The binder covered a largely hydrophobic patch of thioredoxin around its active-site cysteines. An exposed tryptophan, a helix bearing proline and phenylalanine, and two loops with accessible backbone groups made up most of this surface.

Target sequence: MADAELENIRKNIYNSILNAKKPEKVKNMEGKSVELNDSNFDQIVNKPGLTVVDFWAEWCAPCRFVSPVLDELAKEYAGKLVLGKLNVDLNPQVSARFMIRSIPTIMFFKDGKPVDTVIGALPKPMIETKIKKNLN

Starting minibinder, 75 residues: QNYLFFTREQAERLRRKFRELEREGVELTLEELERIVRRIAGISDEEFDFLASIAFEQGISEEEFVRLFIESFRQ

In silico complex, binder last:
Amino acid sequence: MADAELENIRKNIYNSILNAKKPEKVKNMEGKSVELNDSNFDQIVNKPGLTVVDFWAEWCAPCRFVSPVLDELAKEYAGKLVLGKLNVDLNPQVSARFMIRSIPTIMFFKDGKPVDTVIGALPKPMIETKIKKNLN
Amino acid sequence: QNYLFFTREQAERLRRKFRELEREGVELTLEELERIVRRIAGISDEEFDFLASIAFEQGISEEEFVRLFIESFRQ
Repeated sequence: MADAELENIRKNIYNSILNAKKPEKVKNMEGKSVELNDSNFDQIVNKPGLTVVDFWAEWCAPCRFVSPVLDELAKEYAGKLVLGKLNVDLNPQVSARFMIRSIPTIMFFKDGKPVDTVIGALPKPMIETKIKKNLN
Repeated sequence: QNYLFFTREQAERLRRKFRELEREGVELTLEELERIVRRIAGISDEEFDFLASIAFEQGISEEEFVRLFIESFRQ
């Protein structure tokens, strides 16, 4: 059995989960997540409105299954919230500032102020409930 | 209701166990994975099953869930 066949199968599995069957590359960022880092965090989060931040890391299995749920919600609430994703291993300053010790951690910011936090993998209806609570 | 999260220490314990099983050529069922996660990382069956249900709602099969869960700890 050829090594290339096994590697292609593995790559396809990863792509189907990581990409969530995304279509063509699109320049429009509305409804898509923003990559947050130590340099841009305040700039993005301090904007008026609701910002939802997904704190994650490569070693976090539950993060893999929650990220598509958040992506789905970002599309459904396009124009009403910003979804940011921050890798805690690559961004120690923001991670330390909010004392992130367990992941996934999902934080909700309203007009730059933290208004809600969830630790752990949350199903879509419960995340949506928190979104709706903080849009009013 | 407790939602599944990992600390780095829990993830490292699971990574070591999964590397051992890989060397032995072991393939895990969902039930076997659940038992390992409980024993090695102290994750309750309820927490684990809740995560699995999130994945199943996305159309991820049981076999795919097991494979993807384990792969998180190899990277």

The binder's N-terminal loop lay along the two target loops, with L4 and F6 making backbone hydrogen bonds to target A121 and I103, respectively. Its first helix met target W59, while helices 3 and 4 gathered around target A61 and F65. All structures and binding outcomes here came from prediction, not measurement.

## Mutant 1: F5Y, F6Y, E71K

Together, F5Y, F6Y and E71K made the modelled interaction much weaker, and the binder could not be placed reliably. Binder F5 had rested against target S102 and I119, and F6 against target P62, while E71 in helix 4 only grazed target R64. A hydroxyl at position 6 may have suited its nonpolar neighbour poorly, but no edit was isolated. The starting design remained the parent sequence.

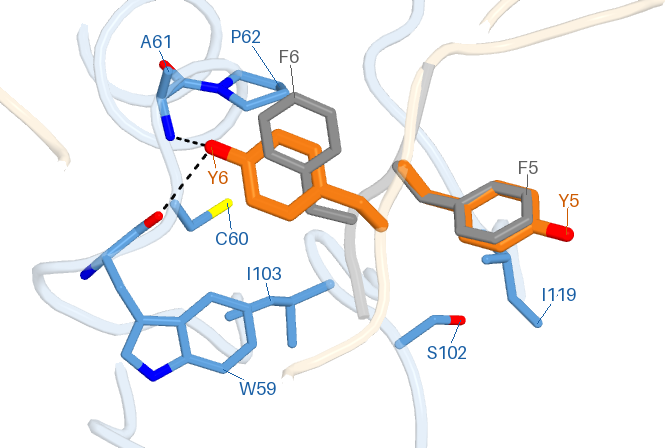
Binder edits F5Y and F6Y, with old side chains gray and new ones orange, near target P62, S102, I103 and I119 in blue. The close-ups each come from a single predicted structure, whose polar contacts are dashed; only those that persist from model to model count as bonds in the text.

## Mutant 2: F5Y, E34A

With F5Y and E34A, the modelled interaction got stronger. Tyrosine touched target S102 and I119 just as phenylalanine had, and binder position 34, in helix 2, had no lasting target contact before or after. The contacts therefore left the gain unexplained, though it suggested that F5Y alone had not caused the first mutant's loss. Both edits entered the parent sequence.

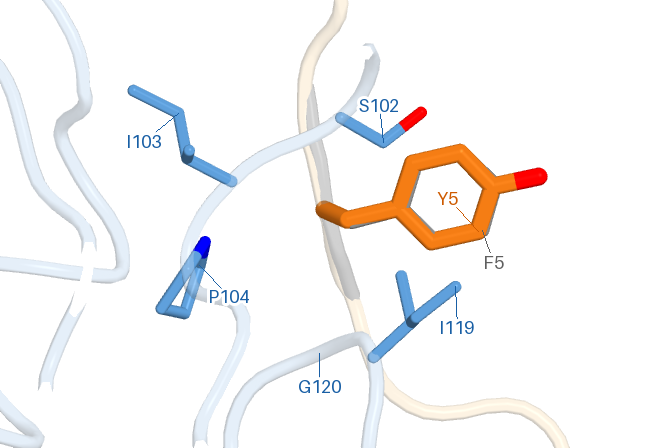
Binder edit F5Y beside target S102, I103 and I119.

## Mutant 3: Y5F, F6P, F73M

Combining Y5F, F6P and F73M weakened the modelled interaction sharply, leaving no dependable binding mode. Binder F6 had touched target W59 and P62 and hydrogen-bonded to the backbone of I103. Proline lacks an amide hydrogen and restricts the backbone, so it plausibly disturbed this pairing, although replacing binder F73 against target A61 could also have mattered. The edits were dropped.

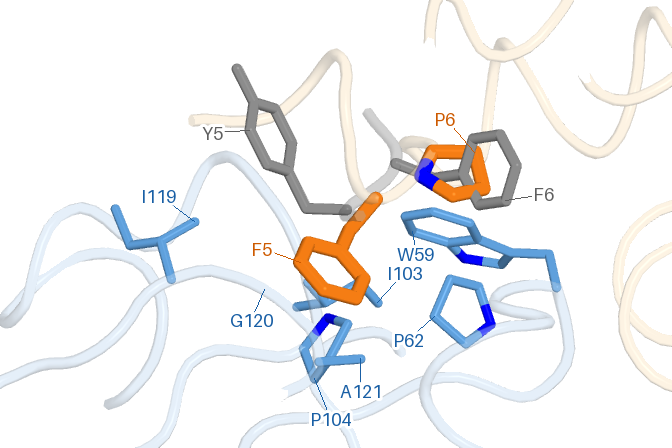
Binder edits Y5F and F6P, overlaid on the parent's pose, near target W59, P62, I103 and I119.

## Mutant 4: I54L, Q58H, F73A

The modelled interaction became far weaker with I54L, Q58H and F73A, and the binder's position was uncertain. In the parent sequence, which was retained, I54 in helix 3 contacted target A121, L122 and P123, Q58 hydrogen-bonded to the backbone of target F65, and F73 covered target A61. Histidine may have missed that bond, and alanine offered much less nonpolar surface.

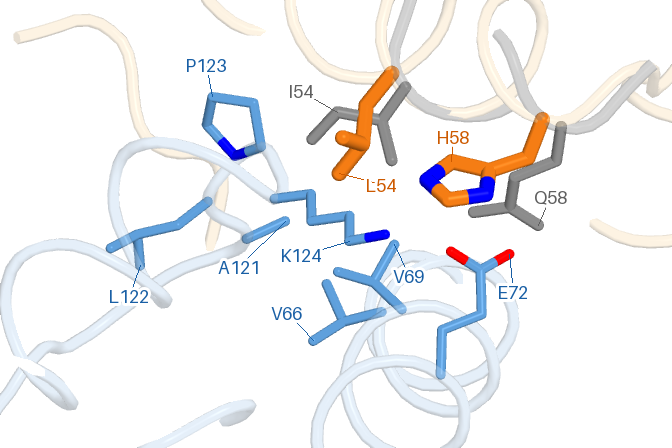
Binder edits I54L and Q58H, superimposed on the parent's pose, with target V66, V69, L122 and P123.

## Mutant 5: Y3F, L4F, F50E

Y3F, L4F and F50E gave a weaker modelled interaction and were not kept. Binder F3 retained target G120, L122 and M126 and added A121 and P123, while F4 preserved leucine's contacts. Binder I54 exchanged target L122 for F65. In helix 3, E50 still met target P123, but placing a carboxylate against that nonpolar ring was a plausible cost.

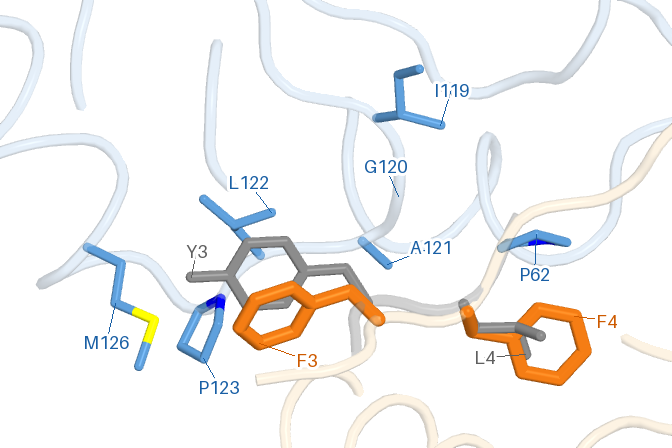
Binder edits Y3F and L4F near target P62, A121 and M126, with the old binder laid onto the new pose.

## Mutant 6: Y3I, T7R, R8K

After Y3I, T7R and R8K, the modelled interaction was much weaker, with no trustworthy placement. Binder Y3 had covered target G120, L122 and M126, and R8 had lain against target W59 while forming a salt bridge with D89. Isoleucine and lysine lacked their flat surfaces, and arginine at binder position 7 may have been repelled by nearby target R101. The parent sequence stood.

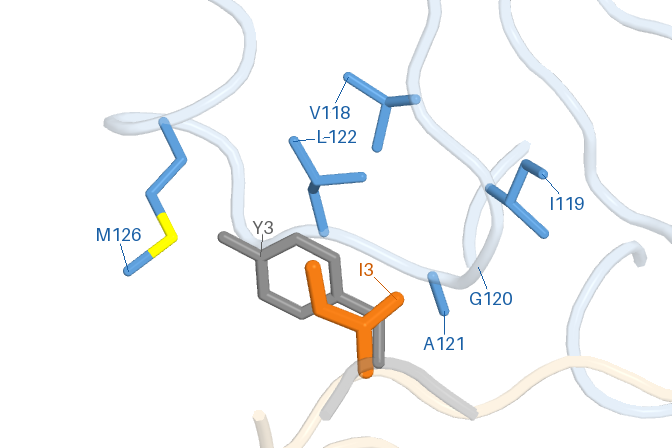
Binder edit Y3I, overlaid on the parent's pose, near target G120, L122 and M126.

## Mutant 7: Y5W, A11K

The pair Y5W and A11K greatly weakened the modelled interaction and was discarded. Both enlarged interface residues: binder Y5 had touched target S102 and I119, and A11 in helix 1 had sat against target W59. Crowding at either site was possible, but the predicted complex was too uncertain to show it.

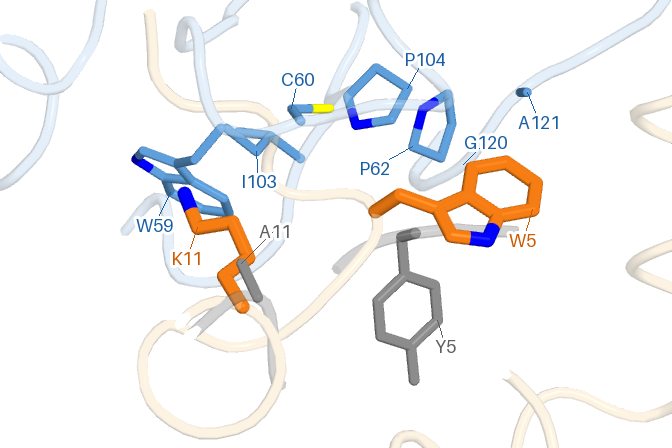
Binder edits Y5W and A11K, placed on the parent's pose, with target W59, I103 and G120.

## Mutant 8: F50E, Q58N

F50E with Q58N left the modelled interaction weaker. Binder position 50 lost its contact with target P123, and the shorter N58 only brushed target F65, V69 and E72, without glutamine's hydrogen bond. Binder Y3 also traded target M126 for P123, and I54 lost target L122. Both mutants carrying F50E had now fared worse, hinting that charge was unwelcome there. Neither edit was kept.

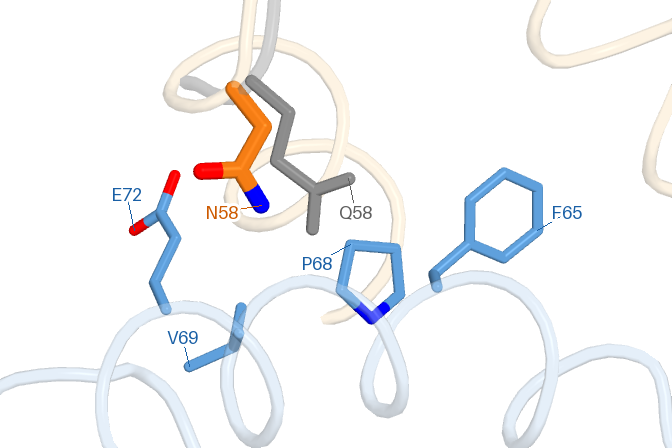
Binder edit Q58N beside target F65, P68, V69 and E72.

## Mutant 9: Y5F, I54L, S72N

A far weaker modelled interaction followed Y5F, I54L and S72N, and the new contacts could not be assigned. Binder S72, in helix 4, had fitted against target A61 and hydrogen-bonded to R64. Asparagine may have been too large there, though its effect was inseparable from the two conservative edits. The parent sequence was unchanged.

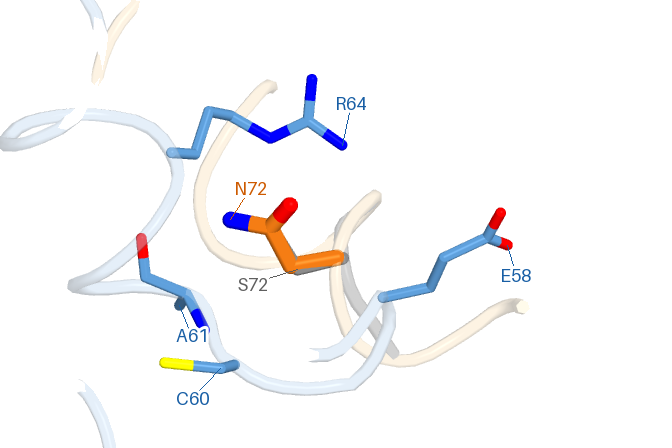
Binder edit S72N, overlaid on the parent's pose, near target A61 and R64.

## Mutant 10: Y3F, I54F, L68A

Y3F, I54F and L68A made the modelled interaction much weaker, and no convincing arrangement emerged. Alanine removed most of a binder side chain that had contacted target R64 and F65, while phenylalanine at position 54 added bulk beside target A121 to P123. Either could have spoiled the fit, and all three edits were set aside.

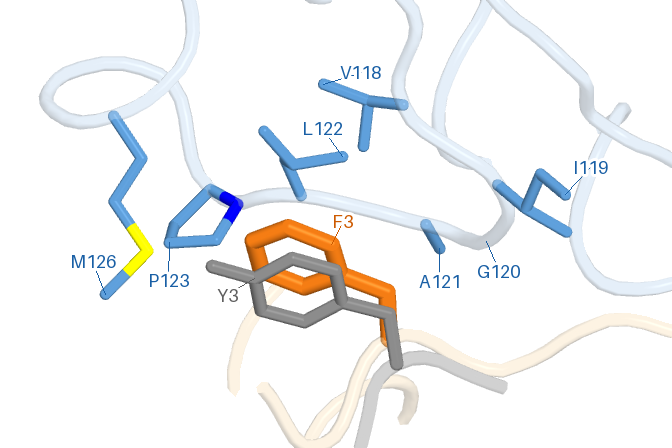
Binder edit Y3F, superimposed on the parent's pose, with target G120, L122 and M126.

## Mutant 11: Y5W, S72A

With Y5W and S72A, the modelled interaction weakened greatly and the binding mode was unresolved. Alanine removed the binder hydroxyl beside target R64, while tryptophan brought a larger ring to the site at target S102 and I119. This second large loss involving Y5W cast suspicion on the ring's size. The parent sequence stayed.

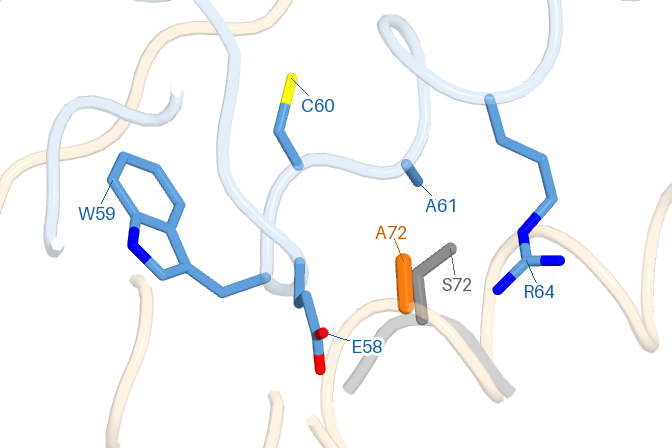
Binder edit S72A, laid onto the parent's pose, near target A61 and R64.

## Mutant 12: F6L, I54L, S72A

F6L, I54L and S72A strengthened the modelled interaction. Binder L6 kept target P62 and the backbone bond to I103, and touched C60 instead of W59. Binder L54 retained target A121 and P123 but lost L122, and A72 rested against target A61 and R64 without serine's hydrogen bond. Elsewhere, binder Y3 gained target P123, Q75 gained target E58, and L68 lost its contacts with target R64.

Leucine may have fitted better beside the active site, though no single edit could be credited. I54L and S72A, previously seen only in losing combinations, were evidently tolerated here. All three joined the parent sequence.

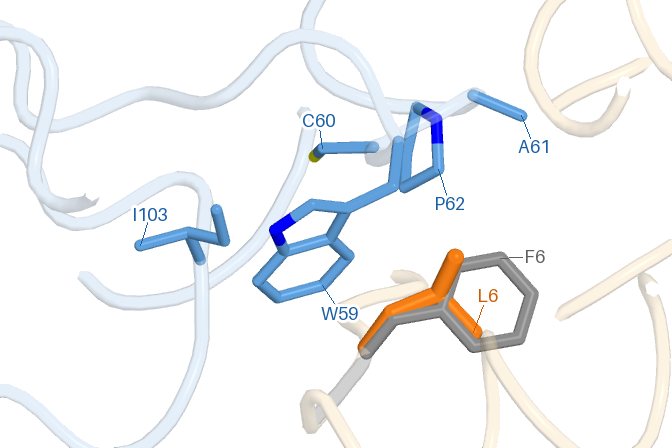
Binder edit F6L near target W59, C60, P62 and I103, with the old binder laid onto the new pose.

## Mutant 13: R8M, L51Y, A55L

The modelled interaction got much weaker with R8M, L51Y and A55L, leaving the binder's placement in doubt. Methionine could not reproduce the salt bridge from binder R8 to target D89. Binder L51 and A55 had both touched target F65, so larger residues may also have crowded that ring. None was carried forward.

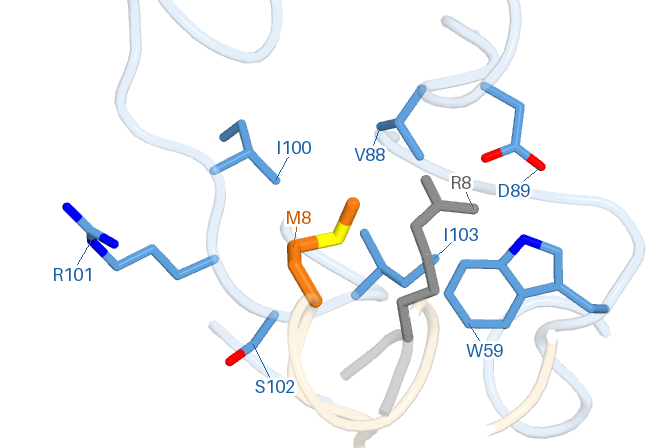
Binder edit R8M near target W59 and D89.

## Mutant 14: V26E, A34E

V26E and A34E produced a far weaker modelled interaction and were dropped. Neither binder position, one in a loop and one in helix 2, consistently touched the target before or after, so contacts offered no explanation. Replacing valine with a charged residue might have disturbed the binder's own fold.

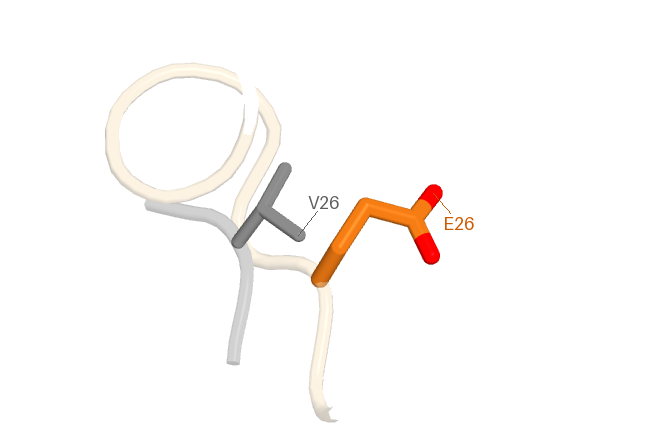
Binder edit V26E, with no target residue close enough to be drawn.

## Mutant 15: F65I, Q75E

Introducing F65I and Q75E weakened the modelled interaction severely, and no reliable complex was obtained. The binder's F65, in helix 4, had met the target's F65, and its terminal Q75 had touched target E58. Losing an aromatic pairing or bringing two carboxylates together could each have been costly. The parent sequence was retained.

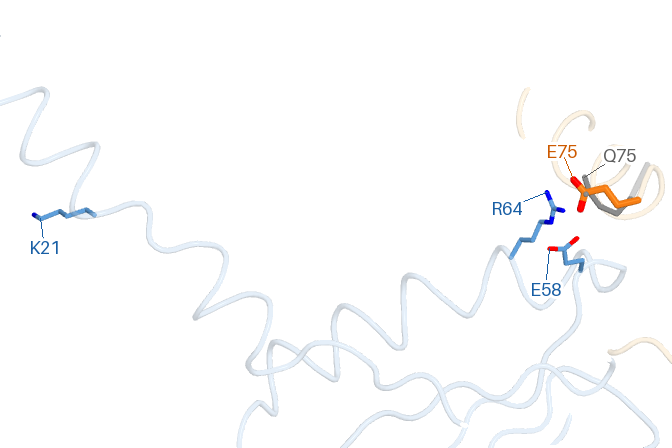
Binder edit Q75E with target K21, E58 and R64.

## Mutant 16: Q10D, A41L, L68R

Q10D, A41L and L68R gave a stronger modelled interaction. Binder positions 10 and 41, in helices 1 and 2, made no persistent target contact. Binder L68 had touched target I17 and F65, whereas R68 kept only F65. Binder L54 gained target V69, and Q75 lost target E58. Arginine can lie against an aromatic ring while keeping its charge solvated, which may have helped, but the other edits could have acted through the fold. All three were kept.

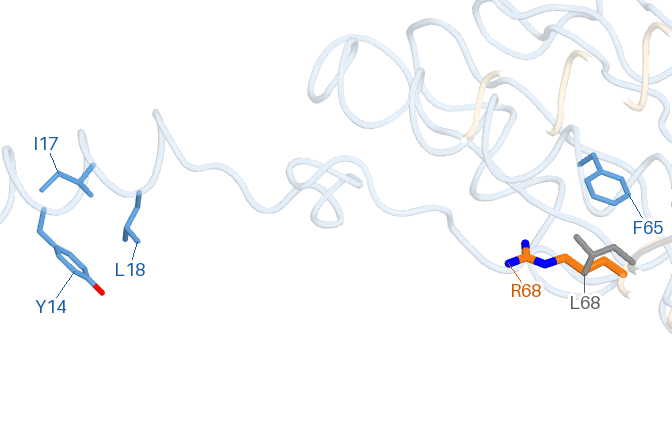
Binder edit L68R near target I17 and F65.

## What the predictions favored

Mutant 16 was the best design, with a much stronger modelled interaction than the start. It carried F5Y, F6L, Q10D, E34A, A41L, I54L, L68R and S72A.

Final sequence: QNYLYLTREDAERLRRKFRELEREGVELTLEELARIVRRILGISDEEFDFLASLAFEQGISEEEFVRRFIEAFRQ

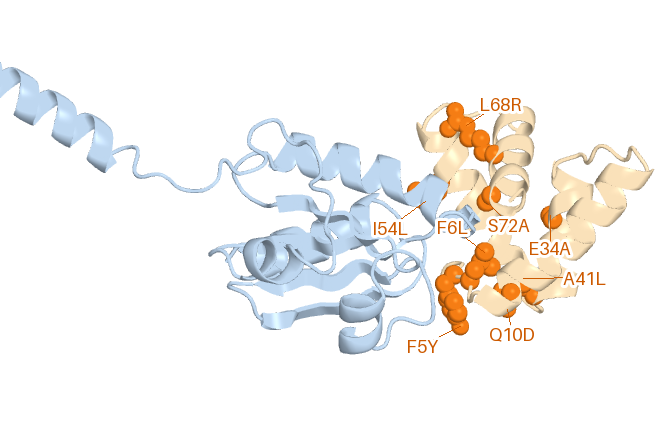
The final complex, with the target pale blue, the binder pale orange and side chains that differ from the start as orange spheres.

The predictions favored a binder loop held by backbone bonds from positions 4 and 6 to target A121 and I103, with leucines there against target P62. Alongside them, binder Y3 spread its ring over target G120 to P123 and M126, and Y5 met target S102 and I119. In helix 1, arginine at 8 and a small alanine at 11 covered target W59, with the arginine also pairing with target D89.

Around target F65, the favored binder offered nonpolar L51, L54, A55, I60 and F65, the long side chain of R68, and a hydrogen bond from Q58. Target A61 was covered by a small residue at binder position 72 and aromatic rings at 69 and 73.

Because edits always came in groups, the cautions remained inferences. The predictions disfavored binders with tryptophan at 5, proline or tyrosine at 6, no arginine at 8, added bulk at 11, 51 or 55, replacements for Q58, F65 or F73, or glutamate at 26, 50 or 75.